The starting design is a nanobody directed at a cupin domain-containing protein.

Target sequence: MPEITAIDDLTETPHAEVFTQREPRAVRLELDAGDEVPPHTHPGANVVLHLLDGRLDLSLDGETYELAPGDVARFSGEREISPQAVEASTALVVFAPAE

Starting nanobody: QVQLQESGGGLVQAGGSLRLSCAASGTSIKDYAVGWYRQAPGKERELVAGITQLGGTRYADSVKSRFTISRDNAKNTVYLQMNSLKPEDTAVYYCAAFNPEEPSTIYWGQGTQVTVSS

Predicted structure:
Amino acid sequence: MPEITAIDDLTETPHAEVFTQREPRAVRLELDAGDEVPPHTHPGANVVLHLLDGRLDLSLDGETYELAPGDVARFSGEREISPQAVEASTALVVFAPAE
Amino acid sequence: QVQLQESGGGLVQAGGSLRLSCAASGTSIKDYAVGWYRQAPGKERELVAGITQLGGTRYADSVKSRFTISRDNAKNTVYLQMNSLKPEDTAVYYCAAFNPEEPSTIYWGQGTQVTVSS
């Protein structure tokens, strides 16, 4: 049976694990307006971030990229990542092994 | 329960130095990315310095070369050394910690006031 999760039913914020299985790892990111995540990395992974709702400023190595709902970003987890919500935002983040 | 407590703030003359400490309890800080943020009255909160869980550091342009972030995992503490302080550095300083590998909240300290007089 596949693992199926209604991401709107998850309760942990700002991050909730979408599946119990970590390959692939998926995380729901939920930030209130003005909230941000400290700069961090995900070594050994490539990251896909799909903004589902809101408005998110995504900082990668100090460079900021504005995302709107429907946007999908792909980047290396070796970069320093710091999302900041301009509006209350929900994103799905999926991690794939870089090698 | 994870808690962060800032200390080391205070009143200092322009050109002076302060060292802020962010002491963690309830977890090992070694697994956390930590950011120092500041907020002056009437301004938005801004990142001042960050240290990743692997030790990489990043600084805001306004504090580059004057501030140094560091971690001491044995003492479960992250520091912000602030040199050559300017009146523009006056703000409440907060630390925030996040473990990117475990689902958790972002933990914030209560803040410490830094006041730089001219």

Residues are numbered sequentially along each chain, not by an antibody scheme. All structures and effects described here come from computer prediction and may differ from real binding.

The nanobody sits across the target loop running from E36 to P43. Its framework meets target E36 and P39, CDR1 touches H40, and CDR2 reaches H40, T41, P43, G62 and E80. CDR3 covers target P14, H15, E17, V37, P38 and H40 and forms salt bridges with R22 and R25. Each design is compared with the template, the best design so far, which is initially this nanobody.

## Design 1: A33Q+G35L

Q: In CDR1, A33 rests against target H40 and G35 grazes target P38. What does A33Q+G35L do?

A: It brings a large predicted loss, and no reliable pose emerges. There may be too little room for the added bulk, though neither substitution can be blamed individually.

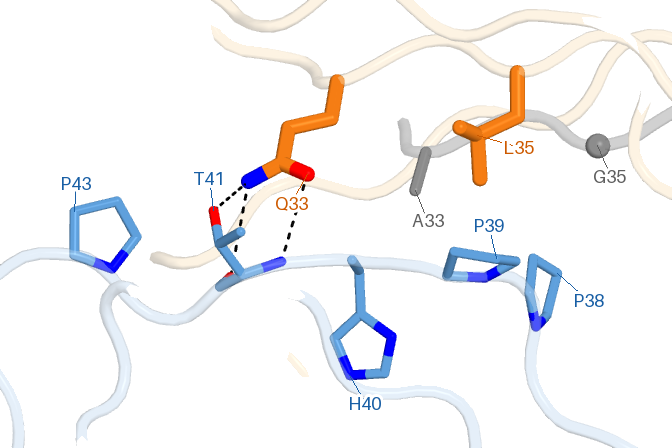
A33Q+G35L near target P38, P39 and H40, with old side chains in gray, new ones in orange and target residues in blue. The close-ups each come from a single predicted structure, whose polar contacts are dashed; some don't hold up in repeat predictions, and the text doesn't count them.

## Design 2: V34A

Q: V34, also in CDR1, has only marginal contact with target P38. How does V34A fare?

A: Predicted binding is stronger, and V34A enters the template. The alanine is just as remote from the target, but binder Y37 gains a hydrogen bond to the backbone of target E36, and neighboring contacts shift. The effect is probably indirect, perhaps through how the nanobody settles.

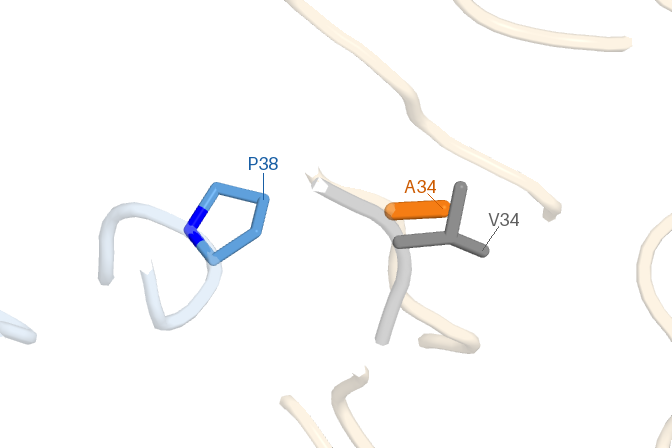
V34A beside target P38.

## Design 3: T52N+Q53N

Q: In CDR2, T52 lies against target P39, H40 and E80, while Q53 hydrogen-bonds to the backbone and side chain of target T41. What follows from T52N+Q53N?

A: The pair is favored by the calculation and carried forward. N52 hydrogen-bonds to target E80, and N53 keeps the bonds to T41 while also packing against it. Binder Y37 now bonds to the side chain of target E36. Short amides seem to fit this polar patch, although their separate contributions are unknown.

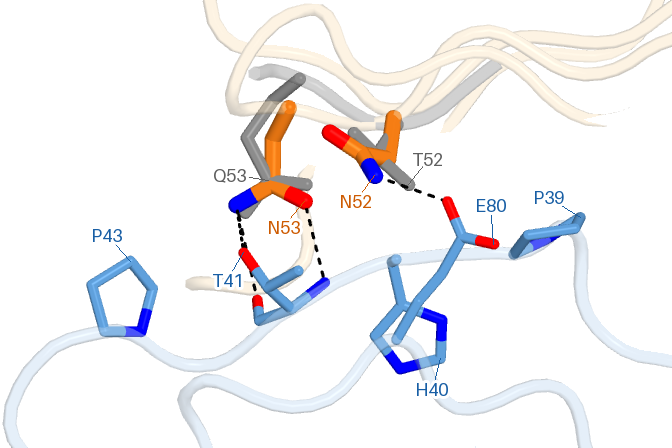
T52N+Q53N with target H40, T41 and E80.

## Design 4: A33E+P103L

Q: A33 touches target H40. In CDR3, P103 now leans on target H15 and bonds to it through the backbone. What is the effect of A33E+P103L?

A: The combination is computed to be highly unfavorable, with no dependable pose. This result alone cannot tell whether the glutamate, the leucine or their pairing is responsible.

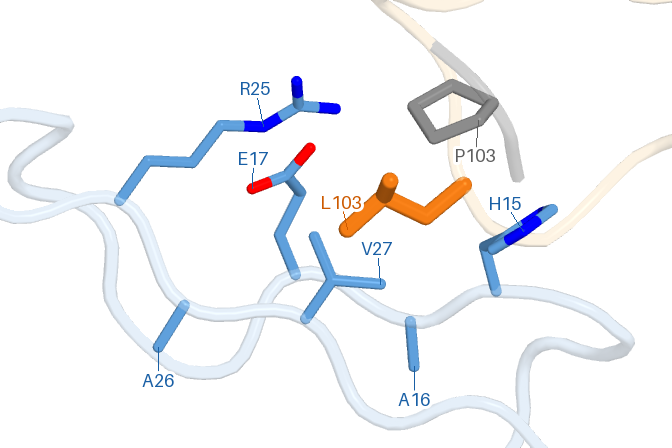
P103L from this variant, laid onto the template's pose near target H15, E17, R25 and V27.

## Design 5: P103L

Q: P103 still has its contacts with target H15. What happens with P103L alone?

A: This gives a predicted gain and becomes the template. L103 nestles among target H15, R25, V27, H42 and F95, apparently filling a partly hydrophobic pocket that proline did not reach into. Backbone hydrogen bonds also rearrange, with binder E101 and E102 now engaging target R25, and binder S104 engaging target H15. In hindsight, A33E is the likely liability in design 4.

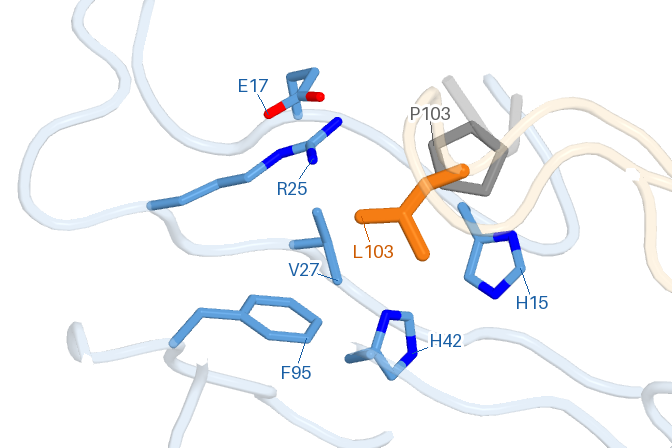
P103L among target H15, R25, V27, H42 and F95.

## Design 6: T105Q

Q: T105 in CDR3 just brushes target T13 and P14. Does T105Q matter?

A: Predicted binding is essentially unchanged, so the template stays. Q105 only skims target P14, suggesting that this side chain contributes little to the interface.

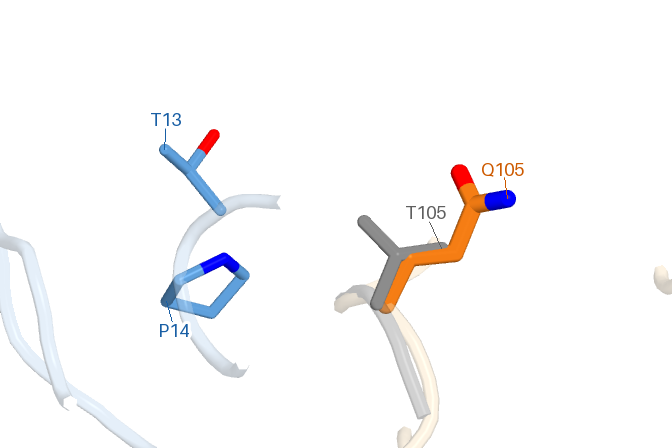
T105Q near target T13 and P14.

## Design 7: N53G

Q: N53 packs against target T41 and hydrogen-bonds to its backbone and side chain. What does N53G do?

A: Predicted binding is weaker. Glycine makes no lasting target contact, and binder N52 and L54 lose their packing on target E80 and T41, respectively. The asparagine probably helps hold this stretch of CDR2 in place.

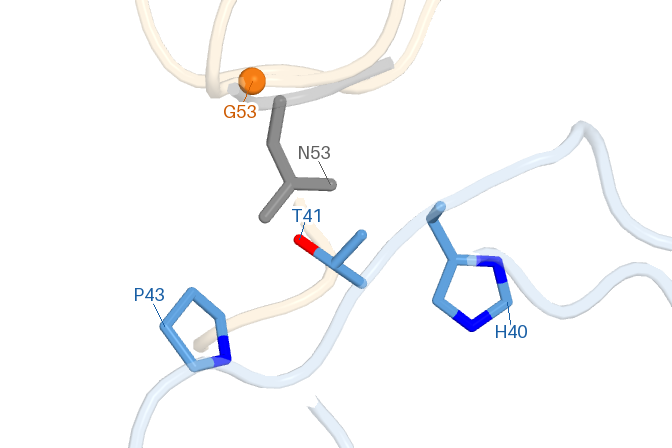
N53G beside target H40, T41 and P43.

## Design 8: N53L

Q: Starting again from N53 and its bonds to target T41, how does N53L compare?

A: It is strongly disfavored by the calculation. L53 finds no stable contact, binder N52 stops packing on target E80, and binder L54 loses both target T41 and P43. Leucine resembles asparagine in size but has no hydrogen-bonding side chain, so it likely adds bulk where a polar partner is needed.

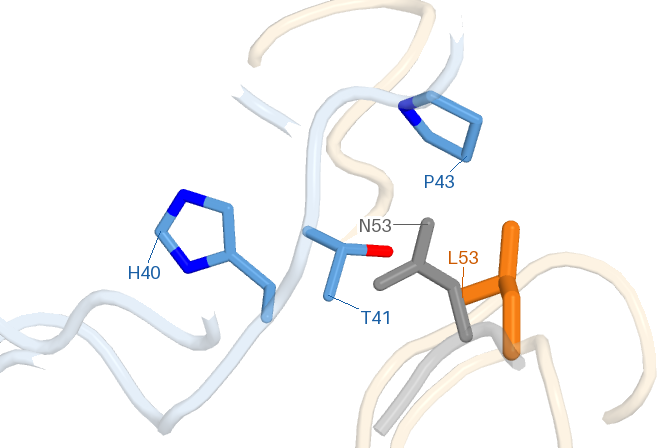
N53L beside target H40, T41 and P43.

## Design 9: S104Y

Q: S104 in CDR3 has a backbone hydrogen bond with target H15. What comes of S104Y?

A: The result is a predicted loss. Y104 lies against target E17 and hydrogen-bonds to R22, but the H15 bond disappears and binder L103 loses touch with target V27. The large ring may gain its contacts by pulling the loop out of a better position.

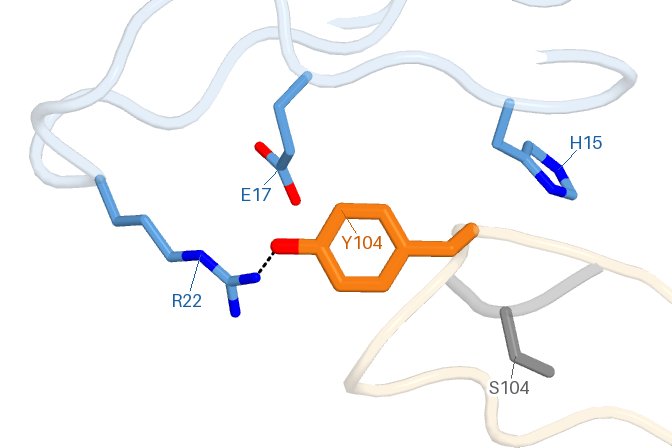
S104Y with target H15, E17 and R22.

## Design 10: I106Y

Q: I106 in CDR3 sits on a nonpolar patch formed by target P14, V37 and P38. How does I106Y perform?

A: Predicted binding is much weaker. Y106 touches target P14 and H15 but leaves V37 and P38. The framework contacts shift too, with binder L47 moving from target P39 to E36. Tyrosine is probably too large for the space that isoleucine fits.

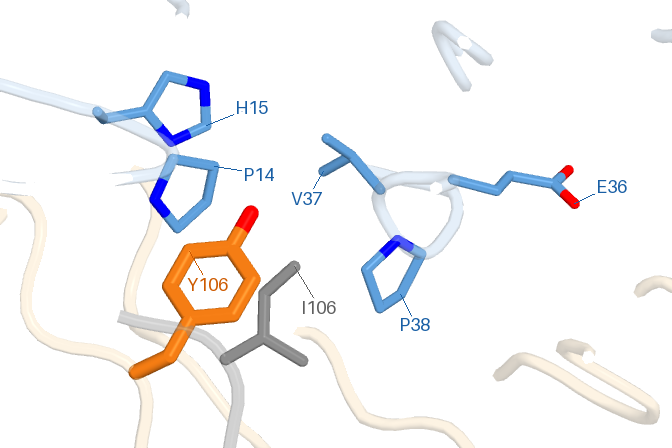
I106Y near target P14, H15, V37 and P38.

## Design 11: E101D+L103R

Q: E101 has a backbone hydrogen bond with target R25, and L103 occupies the pocket lined by target H15, R25, V27, H42 and F95. What does E101D+L103R do?

A: The pair is computed to be unfavorable. D101 forms a salt bridge and a backbone bond with target R22, while R103 leaves the pocket for target E17. Emptying the pocket is a plausible cost, but this design cannot separate the substitutions.

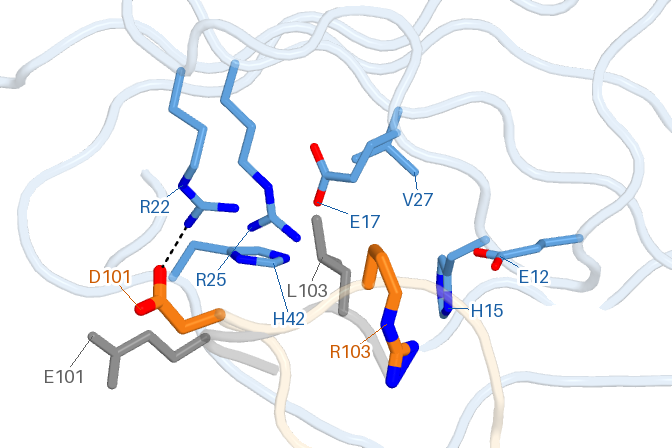
E101D+L103R with target H15, E17, R22, R25 and V27.

## Design 12: L103R

Q: With L103 in that same pocket and E101 retained, what is the effect of L103R alone?

A: It produces a predicted loss. R103 hydrogen-bonds to target H15, H40 and H42 and still packs against H15, R25 and V27, but it loses F95 and brings a positive charge close to R25. Backbone bonds from binder E102 and S104 also vanish. The new hydrogen bonds apparently cannot offset charge repulsion and a poorer hydrophobic fit.

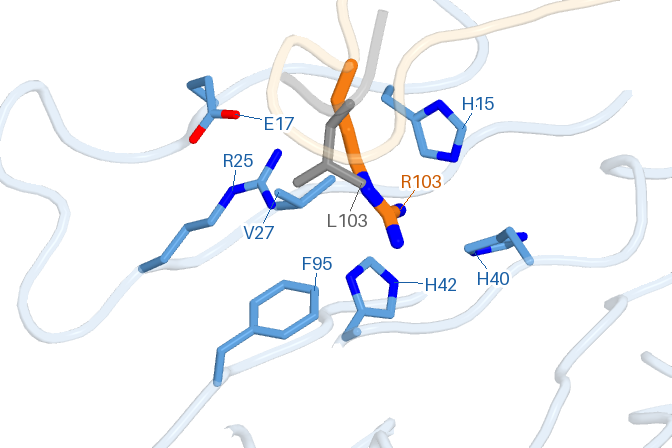
L103R among target H15, R25, V27, H40, H42 and F95.

## Design 13: E102L

Q: E102 in CDR3 forms a salt bridge with target R22 and a backbone hydrogen bond with target R25. How does E102L fare?

A: The calculation finds no clear difference, and E102 is kept. L102 preserves the backbone bond while giving up the salt bridge. That charge pair seems to be worth little, perhaps because water competes for it.

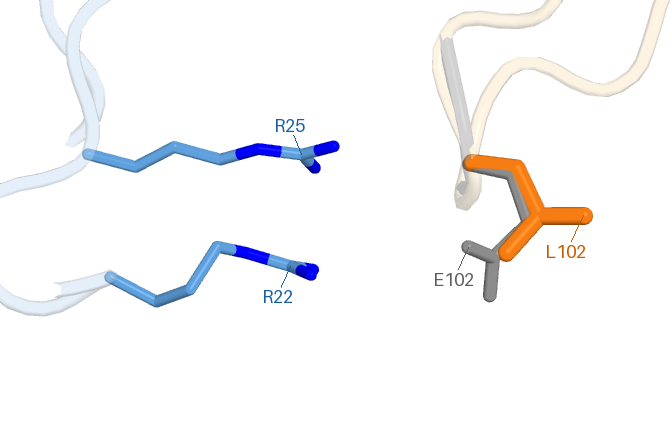
E102L near target R22 and R25.

## Design 14: P100A

Q: P100 in CDR3 rests on target H40. What happens with P100A?

A: The substitution is computed to be about neutral and is not carried forward. A100 also rests on target H40, so a small side chain appears sufficient without the proline ring.

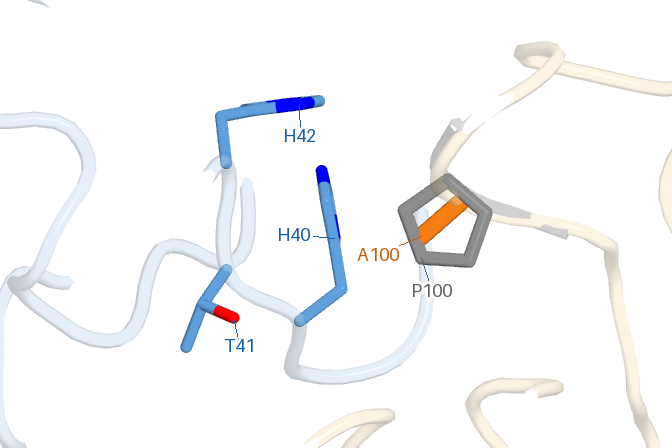
P100A beside target H40, T41 and H42.

## Design 15: N53H

Q: N53 grips target T41 through packing and hydrogen bonds to both backbone and side chain. What does N53H do?

A: It is disfavored by the calculation. H53 packs against target H40 and T41 and keeps the bond to the T41 backbone, but loses the one to its side chain. Binder N52 and Y37 also lose contacts. Polarity alone seems insufficient, as the ring probably cannot match the amide's geometry.

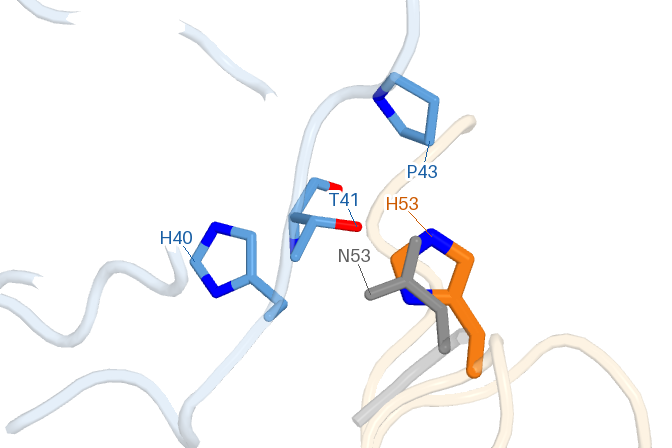
N53H beside target H40, T41 and P43.

## Design 16: N53L+F98M

Q: N53 bonds to target T41, and F98 in CDR3 lies among target H15, V37, P38 and H40. What follows from N53L+F98M?

A: A large predicted loss follows, and the model cannot place the binder with confidence. Removing the aromatic ring may disturb central packing, but N53L alone already gives a large predicted loss, so the effect of F98M remains uncertain.

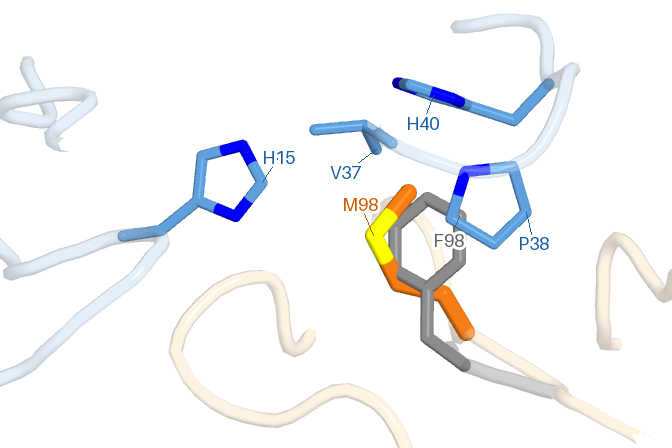
F98M from this variant, near target H15, V37, P38 and H40.

## Design 17: L103K

Q: L103 packs against target H15, R25, V27, H42 and F95. How does L103K compare?

A: Predicted binding is weaker. K103 holds no persistent target contact, and binder E101 and E102 lose their backbone bonds to target R25, although E101 gains a salt bridge there. As with arginine, a positive side chain appears poorly suited to a partly hydrophobic pocket bordered by R25.

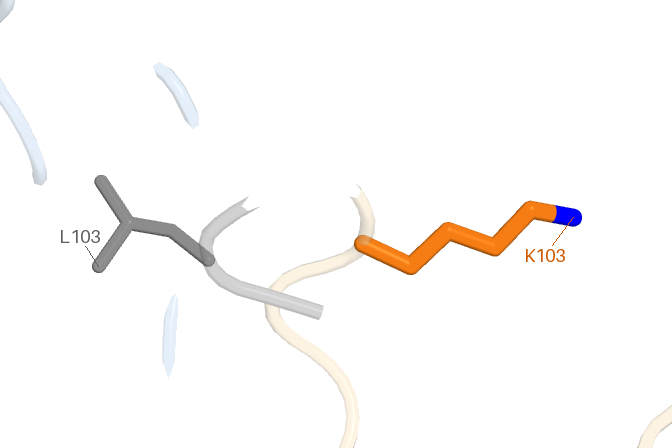
L103K with the old binder laid onto the new pose, where no target residue is close enough to be drawn.

## What the predictions favor

The best design overall is design 5, carrying V34A+T52N+Q53N+P103L. It shows a large predicted gain over the start, and its interface is modelled with confidence.

Final nanobody: QVQLQESGGGLVQAGGSLRLSCAASGTSIKDYAAGWYRQAPGKERELVAGINNLGGTRYADSVKSRFTISRDNAKNTVYLQMNSLKPEDTAVYYCAAFNPEELSTIYWGQGTQVTVSS

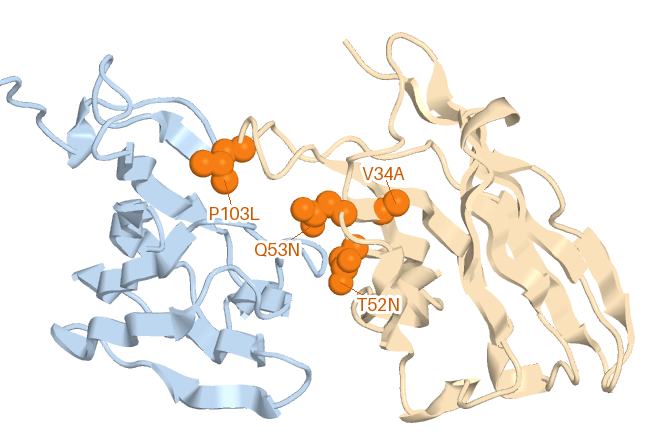
The final complex, with the target in pale blue, the binder in pale orange and side chains that differ from the start as orange spheres.

The predictions favor a binder that combines hydrophobic packing in CDR3 with short polar side chains in CDR2. Leucine at 103 suits the pocket around target V27 and F95, and isoleucine at 106 suits target P14, V37 and P38. F98 packs centrally, though it is never changed alone. Asparagines at 52 and 53 provide hydrogen bonds to target E80 and T41, while binder Y37 and L47 hold target E36 and P39. Alanine is preferred to valine at 34, probably indirectly.

Binder positions 100, 102 and 105 tolerate the substitutions tried. The calculations argue against a positive charge at 103, tyrosine at 104 or 106, and glycine, leucine or histidine at 53. Position 33 is probably best kept small, although that evidence comes only from paired substitutions.